The binder, a nanobody, covered a largely helical face and the adjoining loops of its target, a general secretion pathway domain protein from Bacillaceae (possibly just one domain of it). Nobody measured binding; every structure and outcome here came from a prediction model.

Target: MRYRMGPLEKEEVAGYIEHRMKQAGAKHPIFTPSALEAIALQSRGWPRVINTLATTCLLYGYQLKKEAIDEEVVRMAAEEMGY

Starting nanobody: QVQLVESGGGLVQAGGSLRLSCAASGRIDDGYIIGWFRQAPGKEREIVGAIDWDDGDAYYADSVRGRVTISRDYAQNTVYLQMNSLKPEDTAVYYCAALDLSAVSSGGGSRYKMYWGQGTQVTVSS

Computed backbone of the complex, before any changes:
């Protein structure tokens, strides 16, 4: 349940992403710590941007056969989605 | 496990519109993300956009933003890709895919699984 009106603090973004991944069924960490930090910086904490980047990273990380989503995938996702 | 079938592709003139459908034969769980991809001849498969199945929130690649809309129909187990203002560079095979975060690939690959449709051809003539 989301009721936050403003952006998440930088330190809250990783937990937000990991929680949503677990809710979606993830059994293992998918994002590296550097990827989570890159998403926090690129999104400036806005949940809609966080969700966009994370979702795009999952799709591209799969296409690129990455074992875990790293900051390179985050940069690609940001470019593809216009951030 | 879900099977996906795309339909609605065809030949269209530049500036025209098409609506693609992605019908699922299995249950789509609320945590699933459904993506649209495309692949032109000799190129890598690229993202077009994606939709969260449970809340309908959609995301788009910059190259198609403003020209496409992704939506879903819970009752029909179907996701749609509405494409407008089509250009010859939109010519490709379009695929839908479902992302299953609960699946783990053996052999050290990705830590999640995608189920792919067989694709539908879109051809945009100048």
């Amino acid at each position: 349940m989301r009721y936050r009106m403003g952006p998440l603090e930088k330190e809250e973004v990783a937990g937000y992403i990991e929680h949503r991944m677990k809710q979606a069924g993830a059994k293992h960490p998918i994002f590296t710590p550097s990827a989570l930090e890159a998403i926090a910086l690129q999104s400036r904490g806005w949940p809609r941007v966080i969700n966009t980047l994370a979702t795009t990273c999952l799709l591209y990380g799969y296409q690129l056969k990455k074992e875990a989503i790293d900051e390179e995938v985050v940069r690609m996702a940001a470019e593809e989605m216009g951030y | 496990q879900v099977q996906l079938v795309e339909s609605g592709g065809g030949l269209v003139q530049a500036g025209g519109s098409l609506r693609l459908s992605c019908a699922a034969s299995g249950r789509i769980d609320d945590g699933y993300i459904i993506g649209w991809f495309r692949q032109a001849p000799g190129k890598e498969r690229e993202i077009v956009g994606a939709i969260d199945w449970d809340d309908g929130d959609a995301y788009y690649a910059d190259s198609v933003r403003g020209r496409v809309t992704i939506s879903r129909d819970y009752a029909q187990n179907t996701v749609y890709l509405q494409m407008n203002s089509l250009k010859p560079e939109d010519t490709a095979v379009y695929y839908c895919a479902a992302l299953d975060l609960s699946a783990v690939s053996s052999g050290g690959g990705s830590r999640y699984k995608m189920y792919w449709g067989q694709g539908t051809q879109v051809t945009v003539s100048s």

Numbering runs sequentially along each chain, not by an antibody scheme. Each round mutated the best binder so far, called the reference, and was judged against it.

## Round 1: D52R/K113N

In CDR2, D52 formed a salt bridge with target R20; in CDR3, K113 grazed target Y62. For this binder, D52R/K113N was predicted to help binding, and it became the reference. R52 put like charges together, but binder D55 took over the bridge to R20, perhaps compensating. N113 still only grazed Y62, and neither mutation could be credited alone.

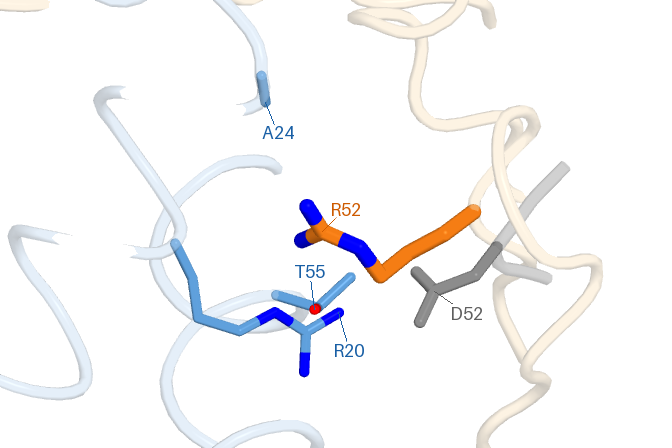
D52R near target R20, A24 and T55, with the old side chain gray, the new one orange and target residues blue. These views use one predicted model apiece and draw its polar contacts as dashes; the discussion ignores those that don't recur across predictions.

## Round 2: G108R

G108, in CDR3, brushed target K66 and E67. G108R was expected to leave binding as it was, so the reference stood. The arginine found no steady partner, suggesting it contributed little.

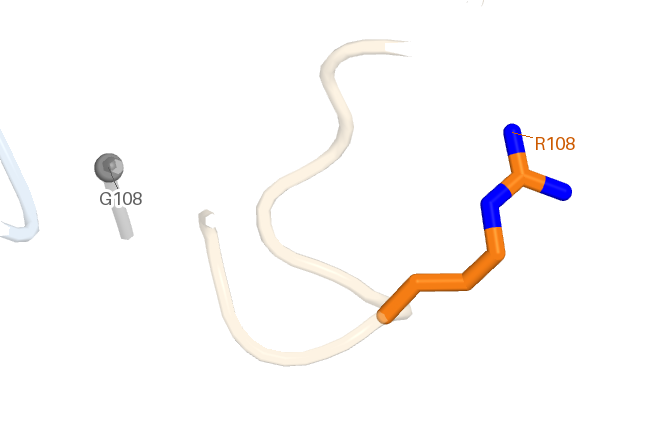
G108R, with the old binder overlaid on the new pose and no target residue close enough to draw.

## Round 3: R52E/S106D

R52 lay near target R20, and CDR3's S106 rested on target H28. Under R52E/S106D, the modelled interface became neither stronger nor weaker, and the pair was dropped. E52 bridged to R20, but binder D55 stopped doing so and D106 had no steady contact. Gains and losses may have cancelled.

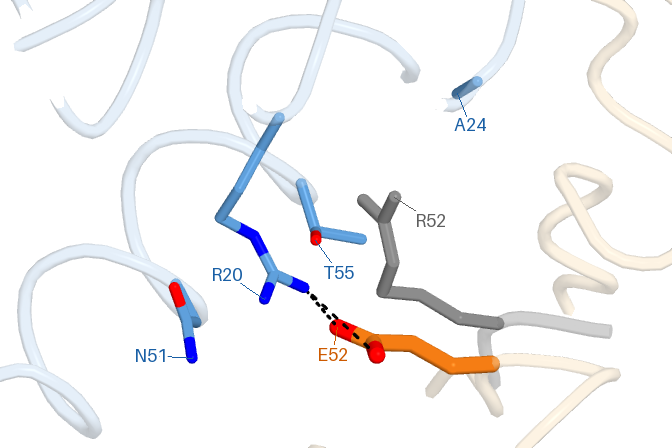
R52E with target R20, A24, N51 and T55.

## Round 4: G107S

Like its neighbour, G107 skimmed target K66 and E67. G107S was binding-neutral in the prediction and was not kept. Serine made no lasting contact, so this stretch of CDR3 seemed peripheral.

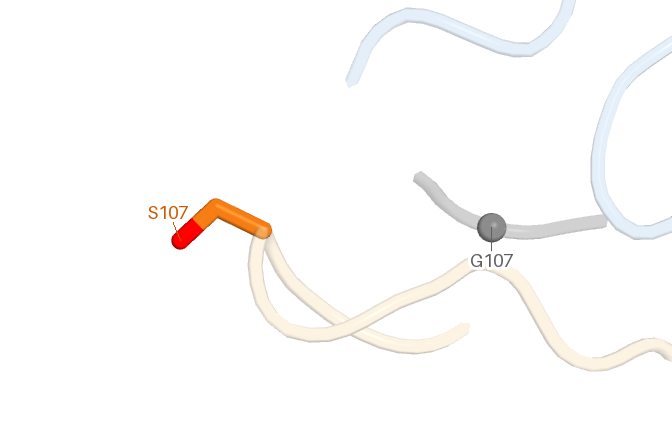
G107S, with the old binder overlaid on the new pose and no target residue within drawing range.

## Round 5: D55Q/Y59L

In CDR2, D55 bridged to target R20, while Y59 lay against target N51, T52 and T55. D55Q/Y59L was expected to weaken binding greatly and was discarded. The model could not place the binder with confidence. Losing a charge and a broad aromatic surface together may have left CDR2 poorly anchored.

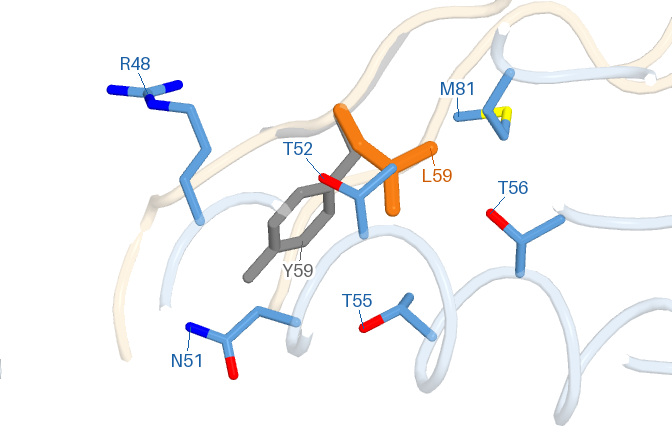
Y59L overlaid on the earlier pose, with target R48, N51, T52, T55, T56 and M81.

## Round 6: G31I/G35M

These CDR1 glycines made only glancing contacts, G31 with target A24 and G35 with target L59. Under G31I/G35M, the predicted interface became weaker, and the reference stayed. I31 found no stable partner. M35 reached L59, but binder I33 lost it and binder Y59 lost target T55, so the added bulk may have displaced existing packing.

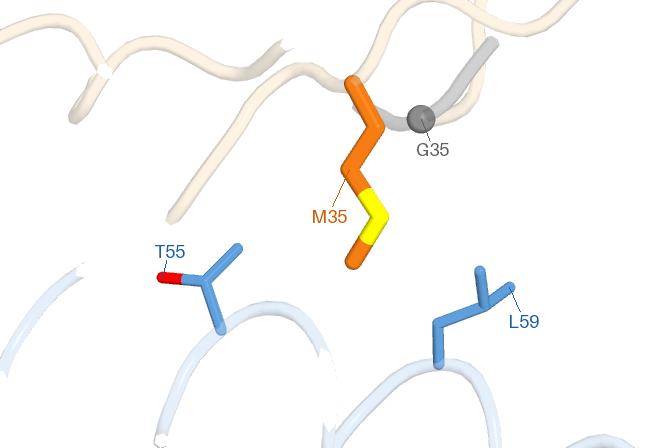
G35M with target T55 and L59.

## Round 7: D57E/L99A

D57, in CDR2, had no steady contact; L99, in CDR3, sat against target L58 and L59. D57E/L99A was predicted to help binding and became the reference. The new side chains only brushed the target, E57 at N51 and A99 at L59. Elsewhere, binder D55 lost its bridge, but binder S102 hydrogen-bonded to target K27, and binder R111 engaged target E67 and the P29 backbone. CDR3 may have settled more favorably.

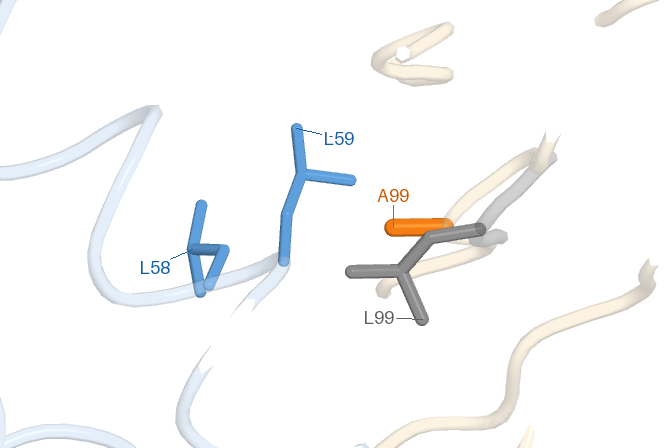
L99A with target L58 and L59.

## Round 8: L101F/Y112M

In CDR3, L101 contacted target M21, A24 and L58. Y112 nestled against target I30, L58 and Y62, hydrogen-bonding to the backbone of the latter two. L101F/Y112M was expected to weaken binding sharply and was dropped. F101 kept only L58, and M112 only Y62. Methionine lacks tyrosine's ring and hydroxyl, a plausible cause, though phenylalanine may also have fitted poorly.

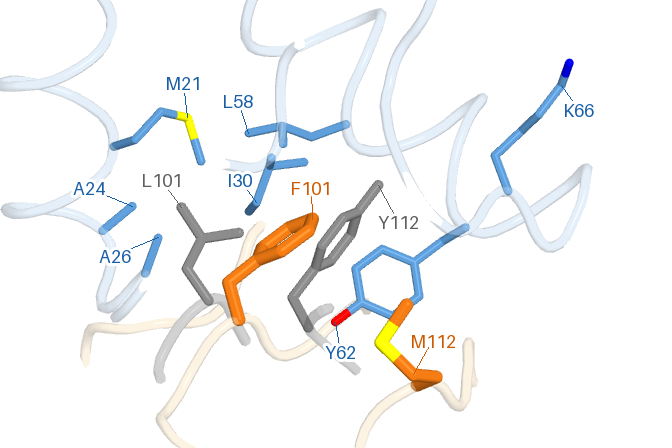
L101F and Y112M with target M21, A24, A26, I30, L58, Y62 and K66.

## Round 9: M114V

M114, in CDR3, spanned target L59 and Y62. Under M114V, the computed interface was about as strong as before, and methionine stayed. The shorter valine kept Y62 but lost L59, a contact that appeared dispensable.

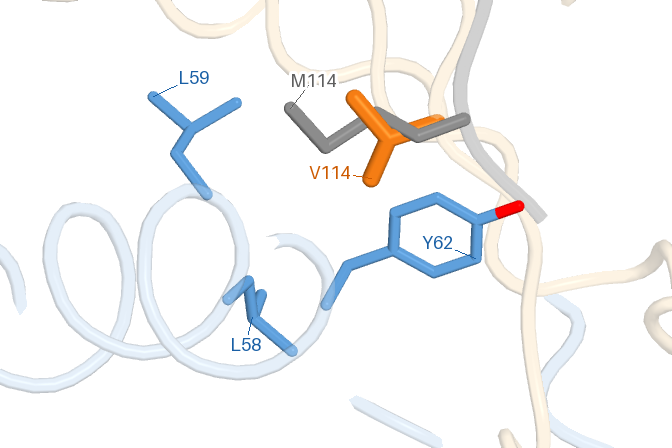
M114V with target L58, L59 and Y62.

## Round 10: Y59W/R111G

Y59 covered target N51, T52 and T55; R111, in CDR3, held target E67 by a salt bridge and the P29 backbone by a hydrogen bond. Y59W/R111G was predicted to hinder binding severely and was rejected. W59 traded N51 for target M81, while G111 held nothing. Two anchors had probably been disturbed at once.

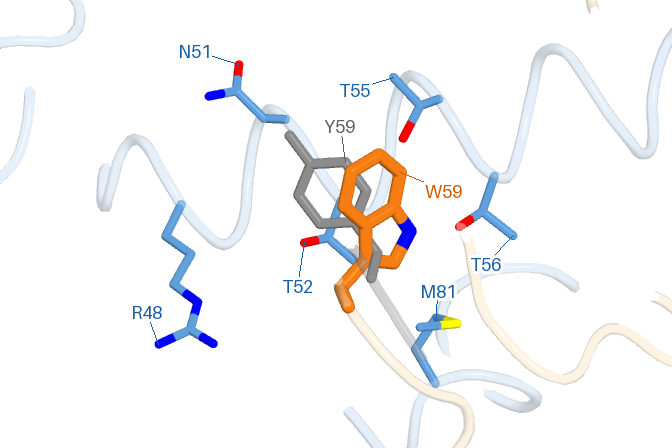
Y59W with target R48, N51, T52, T55, T56 and M81.

## Round 11: R52D

R52 still sat near the like-charged target R20. Reverting it with R52D was expected to weaken binding, so arginine stayed. Aspartate restored the salt bridge with no other contact changes, which left the result unexplained. Pairing opposite charges was evidently no guarantee of a predicted gain.

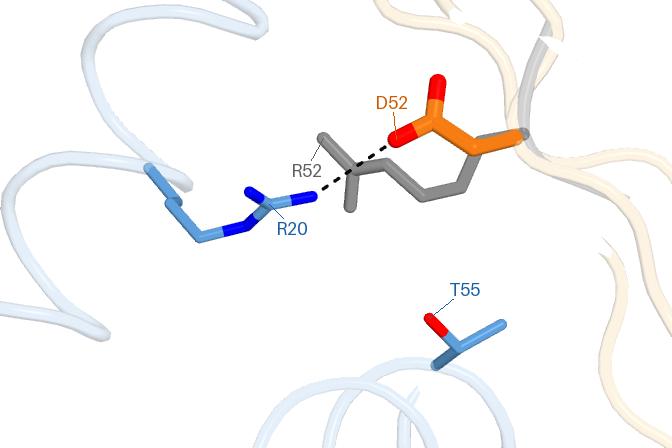
R52D with target R20 and T55.

## Round 12: Y59R/R111S

Y59 lay over target N51, T52 and T55, and R111 gripped target P29 and E67. Under Y59R/R111S, the modelled interface became much weaker, and the reference stood. The pose shifted: R59 moved to target G82 and Y83, S111 made no steady contact, and binder framework residues F37 and I47 let go of target Y60. The replaced side chains may have held the binder in register.

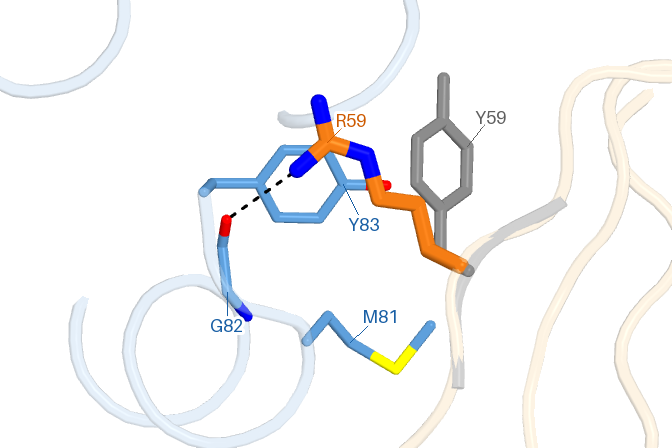
Y59R with target M81, G82 and Y83, the old binder overlaid on the new pose.

## Round 13: D55Y/Y59W

D55 now only grazed target R20, while Y59 retained target N51, T52 and T55. D55Y/Y59W was predicted to hinder binding badly and was dropped. Y55 also only grazed R20. W59 gained target M81 and a hydrogen bond to T56 but again lost N51, and binder F37 lost target Y60. The larger ring may have fitted poorly despite its extra contacts.

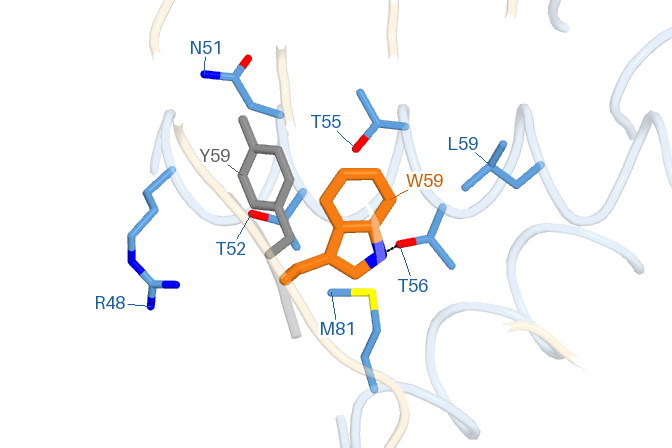
Y59W with target R48, N51, T52, T55, T56, L59 and M81.

## Round 14: I33Y/D55Q

I33, in CDR1, pressed against target T55, L58 and L59, and D55 skimmed target R20. I33Y/D55Q was expected to weaken binding and was not retained. Q55 hydrogen-bonded to R20, but Y33 lost L59, suggesting that a compact aliphatic side chain suited this patch better.

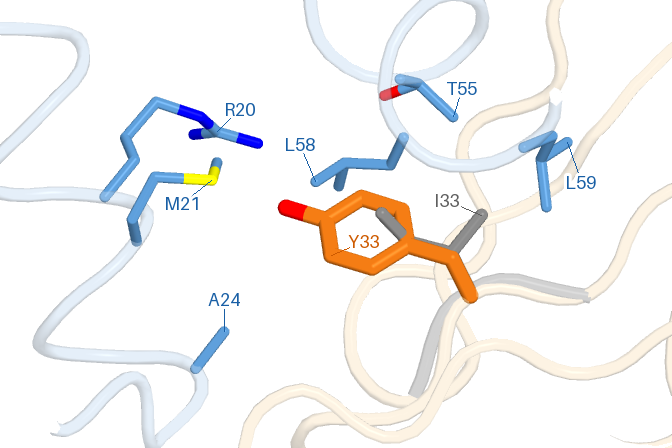
I33Y with target R20, M21, A24, T55, L58 and L59.

## Round 15: G35V/R52M

G35 lightly touched target L59, and R52 neighboured target R20. Under G35V/R52M, the predicted interface became weaker, leaving the reference unchanged. M52 lay against R20 without charge repulsion. V35 reached target T55, but binder I33 lost both T55 and L59, again hinting at crowding from position 35.

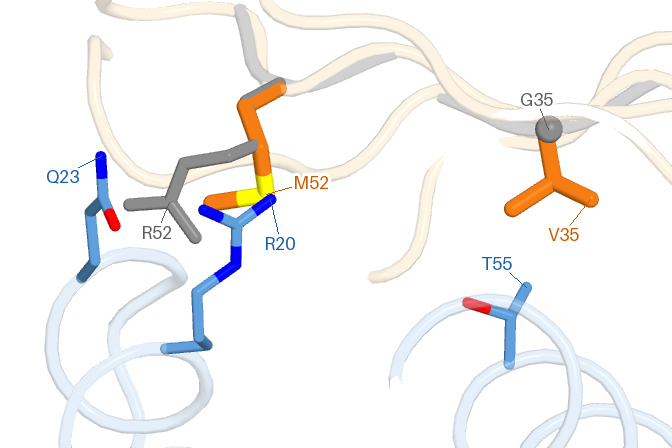
R52M and G35V with target R20, Q23 and T55, the old binder overlaid on the new pose.

## Round 16: Y112M/N113Y

Y112 sat among target I30, L58 and Y62 with its hydrogen bonds, while N113 brushed Y62. Y112M/N113Y was predicted to hinder binding greatly and was discarded. No reliable pose emerged. Y112M was shared with round 8, making it the likelier cause, although it was never tested alone.

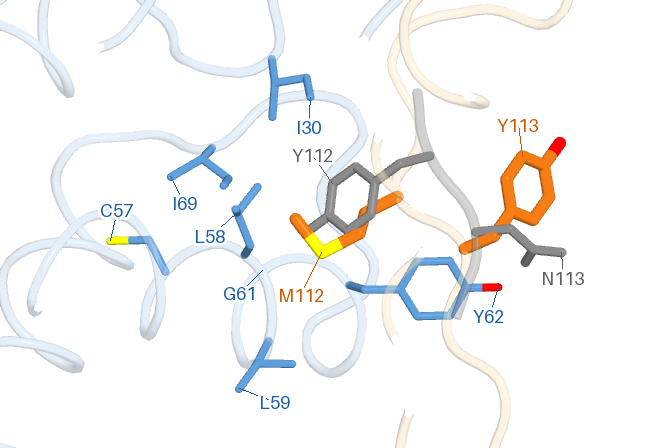
Y112M and N113Y overlaid on the earlier pose, with target I30, C57, L58, L59, G61, Y62 and I69.

## Round 17: E57M/L101I

E57 grazed target N51, and L101 contacted target M21, A24 and L58. E57M/L101I was expected to weaken binding and was dropped. I101 kept those partners and added target I30, while M57 brushed target R48. The contacts did not explain the loss, though removing an acid near R48 may have mattered.

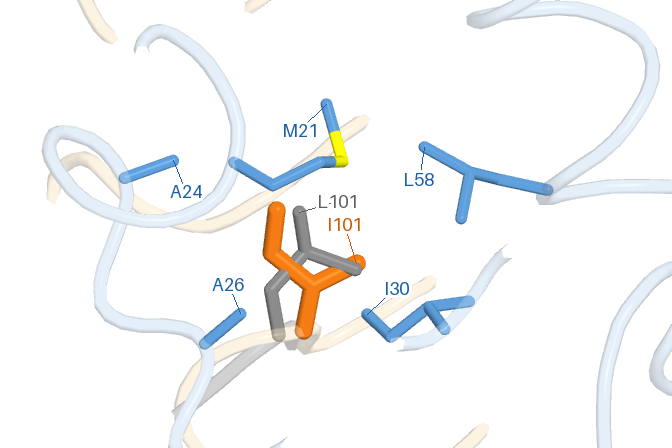
L101I with target M21, A24, A26, I30 and L58.

## Round 18: L101P

L101 still rested on target M21, A24 and L58. Under L101P, the modelled interface became stronger, and this became the reference. Proline kept only A24, but binder I47 gained target M81, and binder R52 and D54 engaged target R20 through packing and a salt bridge, respectively. Proline restricts the backbone, so loop shape may have mattered more here than hydrophobic contact.

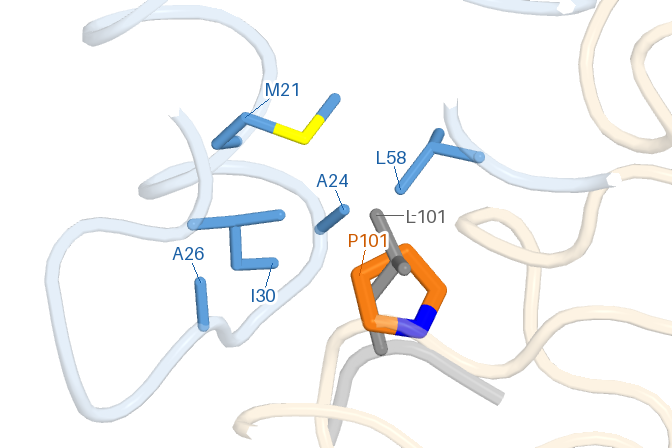
L101P with target M21, A24, A26, I30 and L58.

## Round 19: Y59R/S110I

Y59 now covered target R48 as well as N51, T52 and T55, and CDR3's S110 leaned on target Y62. Y59R/S110I was predicted to hinder binding severely and was rejected. The binder had no dependable placement. Arginine would remove the ring and put positive charge near R48, though I110 may have contributed.

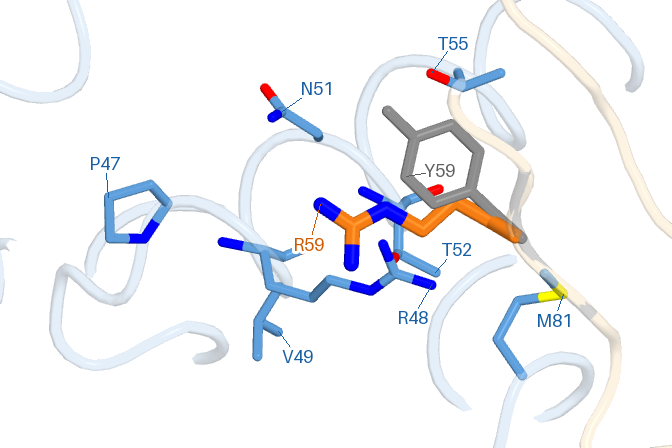
Y59R overlaid on the earlier pose, with target P47, R48, V49, N51, T52, T55 and M81.

## The resulting design

The best design, from round 18, carried D52R/D57E/L99A/L101P/K113N. It had a confidently modelled interface and was predicted to bind far better than the start.

Final nanobody: QVQLVESGGGLVQAGGSLRLSCAASGRIDDGYIIGWFRQAPGKEREIVGAIRWDDGEAYYADSVRGRVTISRDYAQNTVYLQMNSLKPEDTAVYYCAAADPSAVSSGGGSRYNMYWGQGTQVTVSS

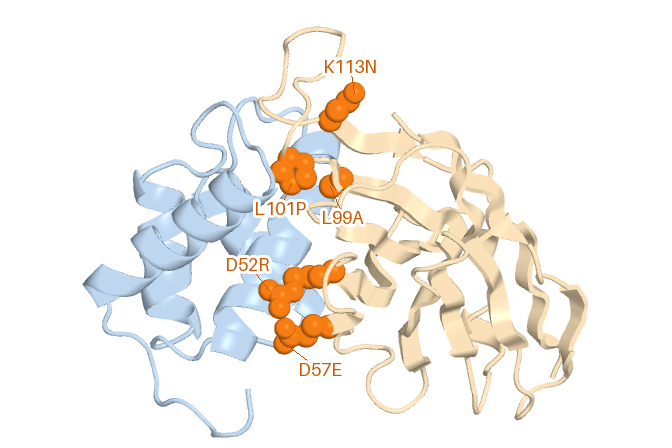
The final complex, with the target pale blue, the binder pale orange and side chains that differ from the start as orange spheres.

The predictions favored two tyrosines on the binder: Y59 across target R48, N51, T52 and T55, and Y112 against target I30, L58, Y62 and I69, with hydrogen bonds to the backbone. Every variant replacing either fared far worse, though each carried a second mutation. Binder I33, F37, I47 and M114 supplied hydrophobic cover around target L59 and Y60.

At the edges, the favored design paired binder R111 with target E67, and binder acids D54 and E57 with target R20 and R48. Yet position 52 preferred arginine to aspartate, and position 101 proline to leucine. The predictions argued against adding bulk at binder positions 33 and 35, and against assuming that more contacts or another salt bridge would strengthen binding.